# Editing a minibinder against a sulfotransferase family protein

A tyrosine near the C-terminus of the target, a sulfotransferase family protein from Pseudomonadota, sat in a largely helical site with both nonpolar and acidic side chains. A 94-residue minibinder faced this site, mainly through its first and fourth helices.

Target sequence: MKIIFLHIPKTAGQSIHAALVNTFGKEAVCPARVNDQLRQFSISELNRYQVFSGHLDWSLLDCIKGPKYVFTVLREPMDRILSFYFYTRNQGENLSVEERVKPERQGIKAAFELNPREYFLGGPPHLRNFIDDHYDNFYSYYFAGRRYRCRSELAGLINRKEFSQADIVRMAMDNLSTLDDVFAVSNMASVFGAIQEISGASISESEAEQYRVNVNTKVAARDRLDRLKALGADEVTLKRLQDYCTMDNKIWALYNVN

Starting binder: MKKLIEKMKKKIRAIIREFEKNQKKITKKALKLMKELVKELKVFAKKKKEKKIRDLAKEFAKLYRKAKKNPKNKRTKRLTHKTALQILTFLVQQ

The predicted pose of the binder on its target:
Amino acid sequence: MKIIFLHIPKTAGQSIHAALVNTFGKEAVCPARVNDQLRQFSISELNRYQVFSGHLDWSLLDCIKGPKYVFTVLREPMDRILSFYFYTRNQGENLSVEERVKPERQGIKAAFELNPREYFLGGPPHLRNFIDDHYDNFYSYYFAGRRYRCRSELAGLINRKEFSQADIVRMAMDNLSTLDDVFAVSNMASVFGAIQEISGASISESEAEQYRVNVNTKVAARDRLDRLKALGADEVTLKRLQDYCTMDNKIWALYNVN
Amino acid sequence: MKKLIEKMKKKIRAIIREFEKNQKKITKKALKLMKELVKELKVFAKKKKEKKIRDLAKEFAKLYRKAKKNPKNKRTKRLTHKTALQILTFLVQQ
Repeated sequence: MKIIFLHIPKTAGQSIHAALVNTFGKEAVCPARVNDQLRQFSISELNRYQVFSGHLDWSLLDCIKGPKYVFTVLREPMDRILSFYFYTRNQGENLSVEERVKPERQGIKAAFELNPREYFLGGPPHLRNFIDDHYDNFYSYYFAGRRYRCRSELAGLINRKEFSQADIVRMAMDNLSTLDDVFAVSNMASVFGAIQEISGASISESEAEQYRVNVNTKVAARDRLDRLKALGADEVTLKRLQDYCTMDNKIWALYNVN
Repeated sequence: MKKLIEKMKKKIRAIIREFEKNQKKITKKALKLMKELVKELKVFAKKKKEKKIRDLAKEFAKLYRKAKKNPKNKRTKRLTHKTALQILTFLVQQ
């Protein structure tokens, strides 16, 4: 049984990756964590690994042969994008001056230097691309197209009125329904239970609790919204963030039974 | 037809909540909800006349019979959860 974890950014994926490595061993886990690394492997080499875990295009993993367990973990969409904003801002704080000026770091630099209004609503065109790729209804676009780089294409179809938002949400829901499991981040016990069942290994309640504690708390989520407002987020900025969640909230509602 | 769809959506969510409350087995409460859903799906699939929902309804009924016989079977519980979500996905698109 091969295991594929479709790791959506800021949905507790580092804890799950650590559990997969500890359970199956480092050599059984494909070292590719992102698409550029994955593409360096031949299909034959990829098929020698048992576990795939990372920010990977789902469609690229179609080459993996044999029985597969494919799963993902979702988080409340507003909470996810706020977590991503503050993570990105913190990366900017930790960069050297030389690293901050690099062209590929302009999204990170912008998160550090701009207030929320300027960051989400203003700024240069490359900042808009960074925002589009990471904040705008990520679940809907990723699962509809089964890859990271289809967002601009699908959003273009909406802008030309060839598709509706409802069409993209429907496509994403249909594709998600083919996964073996889709978990809410609040249900980490079920994630570790599935890993334990597939591996035959035992994961103690104490180990499962340690992985869960490393995930952000409900208090931390509220703190992020308050911090954003303290940084000067106004009603127009908050409205834009709500727009980034409109499609994803429909997907989240399907899988958040609590 | 709309009222039946909403009733089934609610029942599916209730089943999934019961599955999350007890990691070890499918509870008697969950089995009762599943039994009711099997009947409702049979009626709905007959009226809707689409292969996808007919096949899902048949699979859910099969999983219910397996769960009734062995409620501690983890694979049966996982497959039932997956099938229930697939049915819910179909229903929310109606």

All structures and outcomes were computed, and none was measured in a laboratory. Each step edited the template, meaning the best design up to that point.

## Helix 4 and the neighbouring helices

Step 1 put lysine in place of Arg65, phenylalanine in place of Leu85, isoleucine in place of Thr89 and tyrosine in place of Gln93. Per the model, these edits probably impaired recognition of the target severely. Binder Arg65, on helix 3, had no steady partner, whereas on helix 4, Leu85 had rested against target Tyr255, Thr89 had met target Met173, and Gln93 had hydrogen-bonded to target Asp174. The variant could not be placed reliably, and no single edit could be blamed.

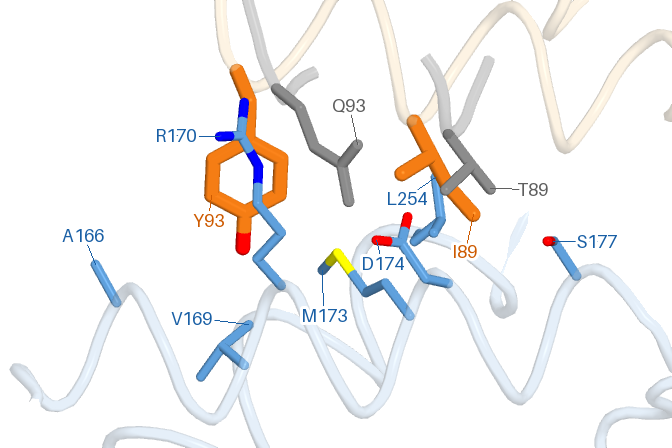
Isoleucine in place of Thr89 and tyrosine in place of Gln93, with old side chains gray, new ones orange, and target residues, including Arg170, Met173 and Asp174, blue. These views use one predicted model apiece and draw its polar contacts as dashes; some don't hold up in repeat predictions, and the text doesn't count them.

Step 2 swapped in only isoleucine in place of Thr89, and the design ended up a weaker predicted binder, with an uncertain position on the target. Isoleucine is larger than threonine and lacks its hydroxyl, so the space beside target Met173 may have suited a small or partly polar side chain.

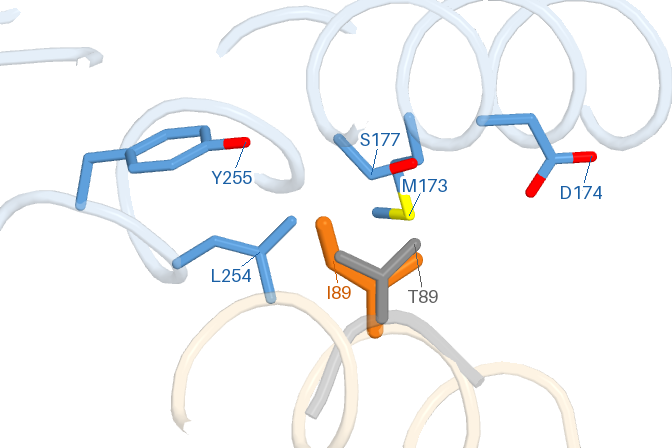
Isoleucine in place of Thr89, near target Met173, Ser177 and Leu254.

Step 3 introduced glutamate in place of Arg13, arginine in place of Ile16, phenylalanine in place of Lys52 and tryptophan in place of Gln86. Predicted affinity declined from the template. Binder Arg13 had only grazed target Ala253 and Leu254, as binder Lys52 had target Asp174. The firmer contacts were binder Ile16 against target Val257 and binder Gln86 against target Ser177. Disturbing either could have mattered, but no dependable complex emerged to show how.

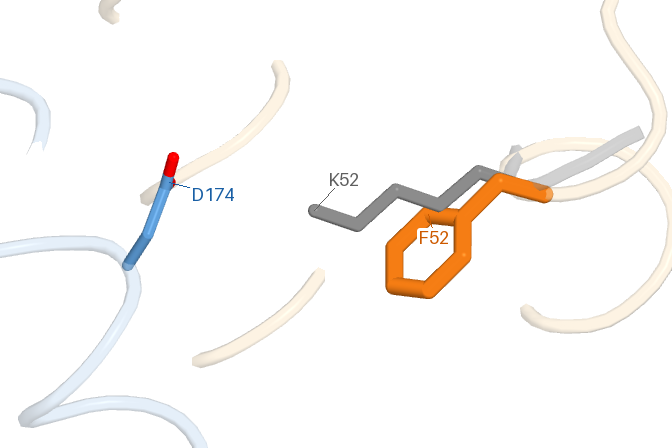
Phenylalanine in place of Lys52, overlaid on the template's pose near target Asp174.

In step 4, lysine in place of Arg54 was predicted to preserve affinity relative to the template. Neither side chain engaged the target steadily from this helix 3 position, and the positive charge was conserved. The edit was not kept.

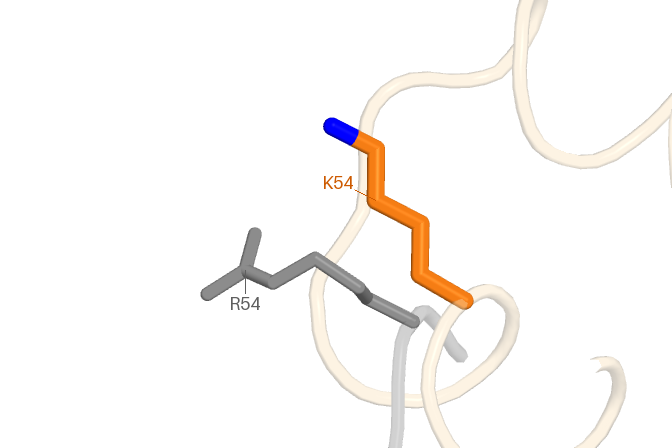
Lysine in place of Arg54, with no target residue close enough to draw.

In step 5, tyrosine in place of Gln86 was a strongly affinity-reducing edit in the modelled complex. The glutamine had lain against target Ser177 and hydrogen-bonded to its backbone, while the variant had no well-defined binding mode. A bulky ring probably could not reproduce the flexible amide's bond, a reading also consistent with the tryptophan of step 3.

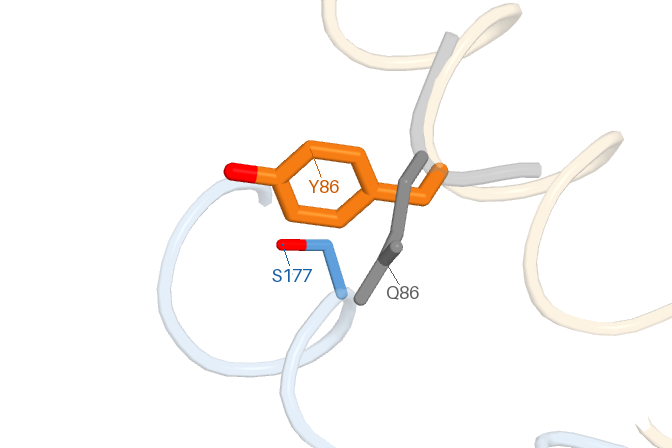
Tyrosine in place of Gln86, overlaid on the template's pose beside target Ser177.

## Around target Tyr255 and Val257

Step 6 put phenylalanine in place of Leu85, which, per the model, probably enhanced recognition greatly. Leucine had reached only target Tyr255, but the ring spanned target Tyr255 and Val257, suggesting that it filled this nonpolar patch more completely. Binder Gln23 also gained contact with target Ala189. This variant became the template. The same edit had been present in step 1, where its companions evidently masked the benefit.

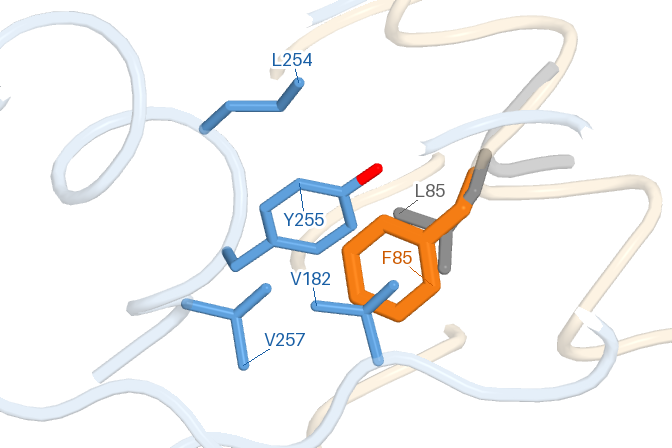
Phenylalanine in place of Leu85, among target Val182, Leu254, Tyr255 and Val257.

Step 7 swapped in lysine in place of Arg17, arginine in place of Gln23, alanine in place of Arg78 and leucine in place of Phe85, leaving a much weaker predicted binder. Binder Arg17 had bonded to the backbone of target Val257, binder Gln23 had bonded to target Ser190, and binder Arg78 had formed a salt bridge with target Glu197. The variant found no convincing placement. Undoing step 6 probably contributed, although the effects were not separated.

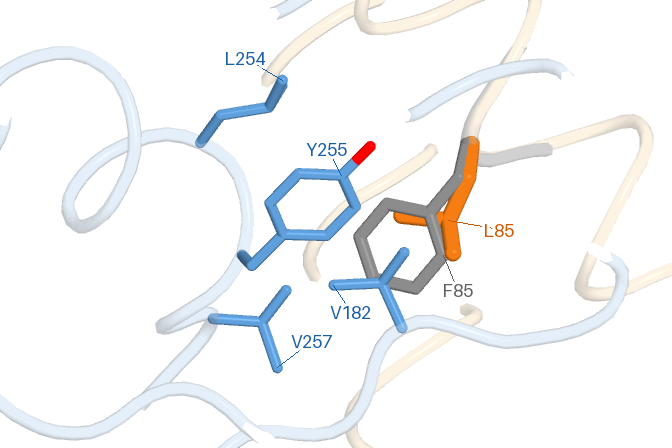
Leucine in place of Phe85, overlaid on the template's pose near target Tyr255 and Val257.

Step 8 combined methionine in place of Arg17, glutamine in place of His81, arginine in place of Lys82 and glycine in place of Leu88. Computed affinity declined steeply from the template, and the new contacts were uncertain. Binder His81 had only brushed target Asp181, but binder Lys82 had paired with target Asp180, and binder Leu88 had covered target Leu254. Methionine cannot donate arginine's side-chain hydrogen bonds, and glycine removes packing and tends to destabilize helices, so both were plausible causes.

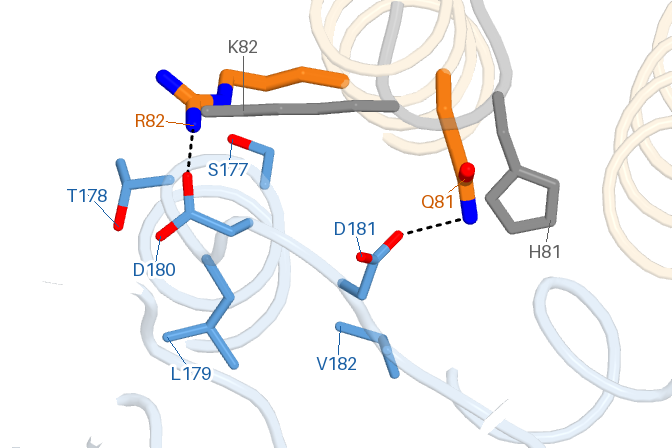
Arginine in place of Lys82 and glutamine in place of His81, near target Asp180 and Asp181.

In step 9, valine in place of Ile16, arginine in place of Lys21, valine in place of Thr76 and arginine in place of Lys77 were together predicted to enhance affinity over the template. Binder Val16 still met target Val257, positions 21 and 76 remained without steady partners, and binder Arg77 just reached target Ser190. Elsewhere, binder Arg78 gained contact with target Tyr69, while binder His81 bonded to target Asp181 and leaned on target Phe183. The gain may therefore have been indirect, and no edit could be credited alone. All four were carried forward.

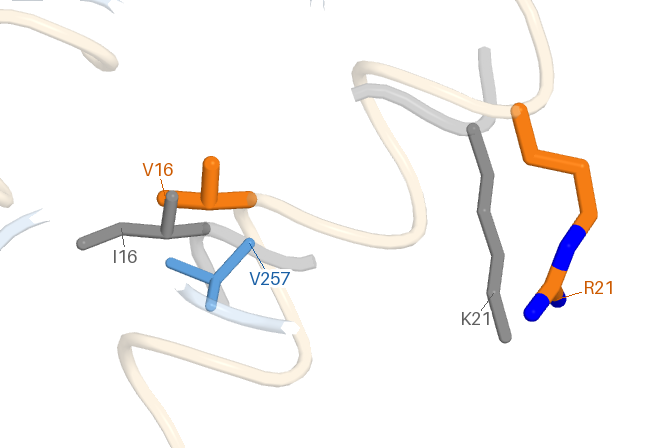
Valine in place of Ile16 and arginine in place of Lys21, with target Val257.

In step 10, tyrosine in place of Phe85 was an affinity-reducing edit in the modelled complex. The ring stayed on target Tyr255 but left target Val257. Binder Arg13 also lost contact with that valine, and binder His81 with target Phe183. The added hydroxyl was perhaps too polar or too long for the patch.

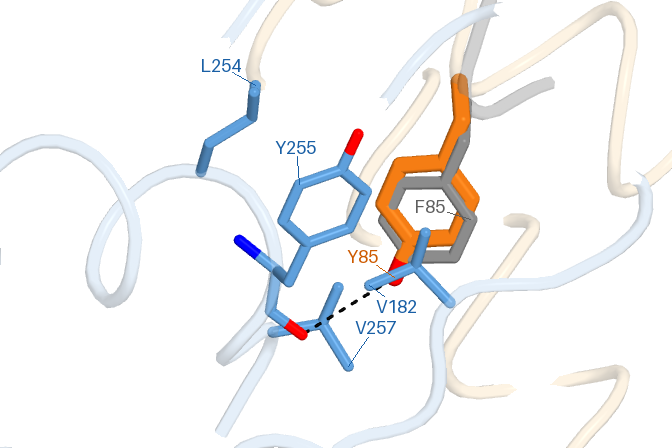
Tyrosine in place of Phe85, beside target Val182, Tyr255 and Val257.

## The polar contacts of the binder's loop and helix 4

Step 11 put tyrosine in place of Arg17, aspartate in place of Gln23, asparagine in place of Lys74 and tyrosine in place of Phe85. Per the model, the set probably impaired recognition severely. No trustworthy arrangement replaced the old contacts, which included binder Lys74 against target Glu197 and binder Arg17 against target Val257 and Asn258. Tyrosine at position 85 had cost less alone, so the other edits probably added to the loss.

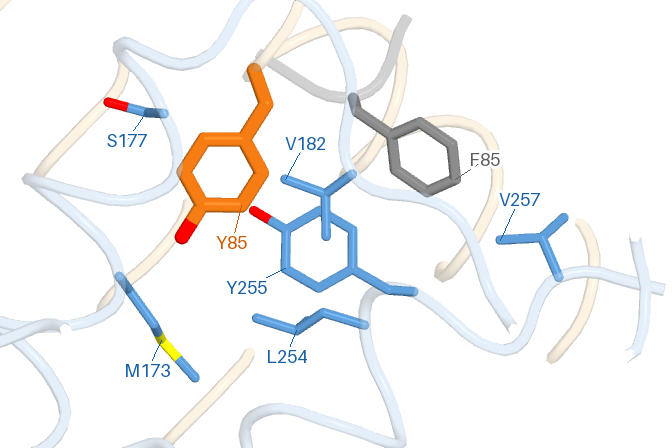
Tyrosine in place of Phe85, with target Met173, Tyr255 and Val257.

With tyrosine swapped in for Arg78 in step 12, the design ended up a much weaker predicted binder. Arginine had lain against target Tyr69 and Glu197, forming a salt bridge with the latter. The variant's position was unresolved, but a neutral ring could not have supplied that charge pairing, which likely explained the drop.

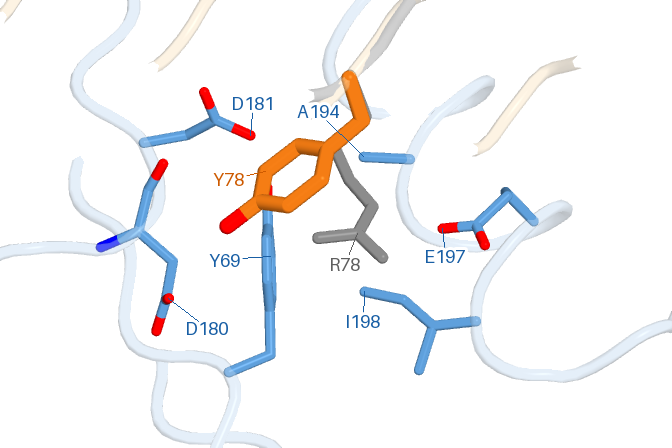
Tyrosine in place of Arg78, overlaid on the template's pose near target Tyr69 and Glu197.

Step 13 introduced asparagine in place of both Gln23 and Arg78, glycine in place of His81 and leucine in place of Phe85. Predicted affinity fell far below that of the template, and the binder could not be confidently located. Every edit shrank a contacting side chain, so contacts with target Ser190, Glu197, Asp181 and Val257 may have weakened together.

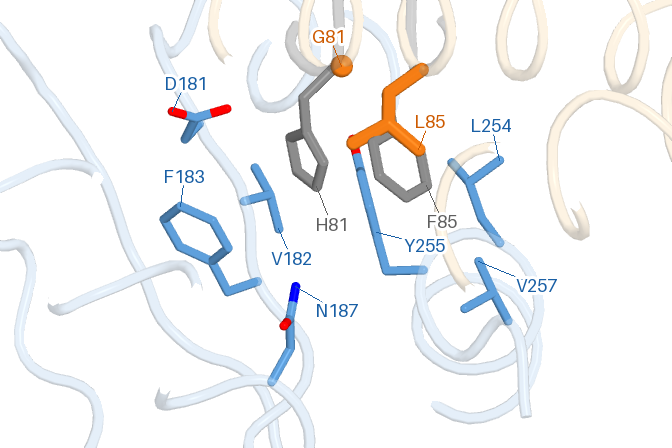
Leucine in place of Phe85 and glycine in place of His81, overlaid on the template's pose near target Asp181, Phe183 and Tyr255.

In step 14, glutamate in place of Gln23 was predicted to reduce affinity sharply compared with the template. This loop glutamine had touched target Ala189 and hydrogen-bonded to target Ser190. Glutamate has nearly the same shape, so its negative charge or the loss of the amide's hydrogen-bond donor was the likely cause, though no reliable structure confirmed this.

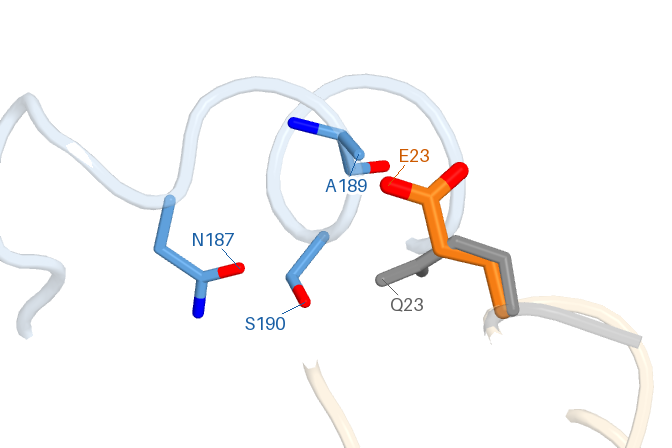
Glutamate in place of Gln23, overlaid on the template's pose near target Asn187, Ala189 and Ser190.

In step 15, arginine in place of His81 was an affinity-enhancing edit in the modelled complex. The hydrogen bond to target Asp181 became a salt bridge, a new bond reached the backbone of target Val182, and contact with target Phe183 persisted. A long cation with several hydrogen-bond donors apparently suited this acidic stretch of strand. The edit entered the template.

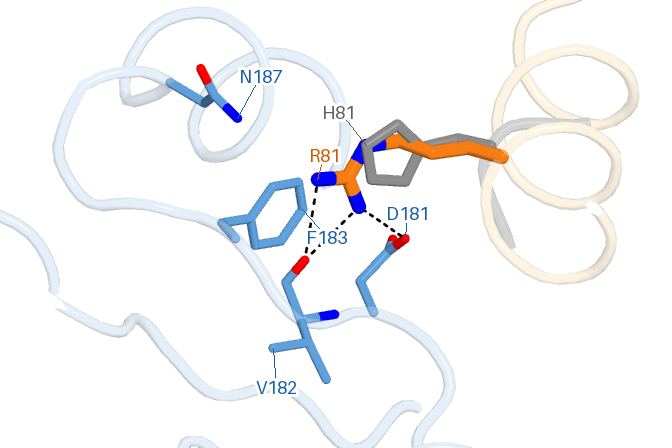
Arginine in place of His81, beside target Asp181, Val182 and Phe183.

Step 16 put glutamine in place of Lys74, threonine in place of Arg81, valine in place of Thr89 and glutamate in place of Gln93. Per the model, these edits probably impaired recognition greatly. Binder Gln74 still met target Glu197, and binder Val89 still met target Met173 and Ser177, but binder Thr81 kept none of arginine's contacts. Binder Glu93 gained a salt bridge with target Arg170, yet brought a like charge close to target Asp174, formerly a hydrogen-bond partner. Binder Arg13 traded contact with target Val257 for a bond to the backbone of target Leu254. The losses at position 81 and the repulsion at position 93 were plausible causes, although neither was isolated.

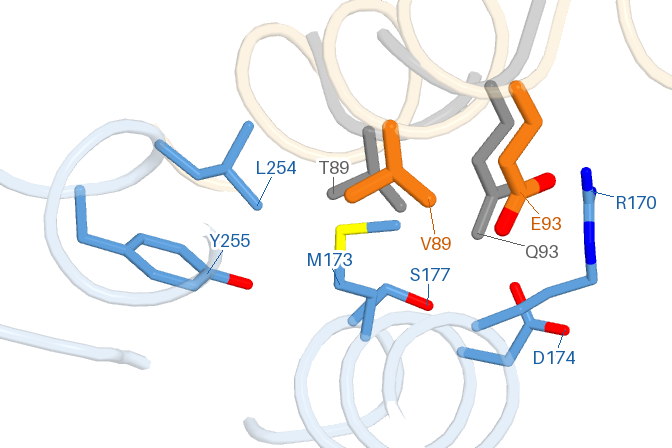
Valine in place of Thr89 and glutamate in place of Gln93, near target Arg170, Met173 and Asp174.

## The whole interface

The best design came from step 15 and was predicted to bind far better than the start, through a confidently modelled interface. It carried Val16, Arg21, Val76, Arg77, Arg81 and Phe85.

Final binder: MKKLIEKMKKKIRAIVREFERNQKKITKKALKLMKELVKELKVFAKKKKEKKIRDLAKEFAKLYRKAKKNPKNKRVRRLTRKTAFQILTFLVQQ

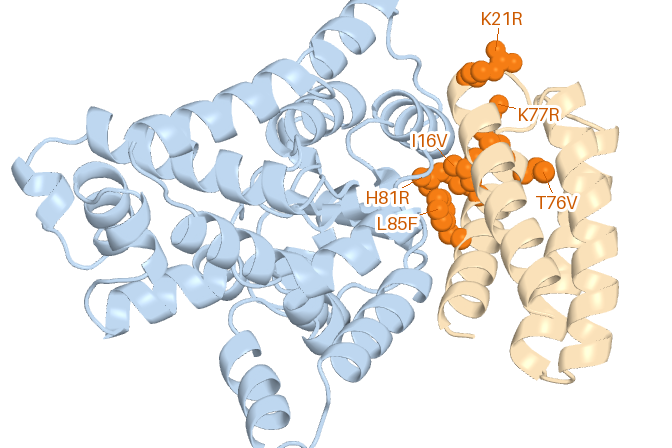
The final complex, with the target pale blue, the binder pale orange and side chains that differ from the start as orange spheres.

The predictions favored a binder whose fourth helix combined nonpolar packing with positive charge. Phenylalanine at binder position 85 suited target Tyr255 and Val257 better than leucine or tyrosine did. Binder Arg78 and Arg81 paired with target Glu197 and Asp181, while neutral Gln23, hydrogen-bonding Gln86 and compact Thr89 were each preferred to the replacement tried alone.

Other binder positions had support only from contacts or combined edits: Arg13, Val16 and Arg17 around target Val257, Lys82 at target Asp180, nonpolar Leu88 and Val92 on target Leu254 and Met173, and Gln93 between target Arg170 and Asp174. The predictions argued against an acid at binder position 23, tyrosine at 78, 85 or 86, and isoleucine at 89, and less directly against a short side chain at 81 or an acid at 93.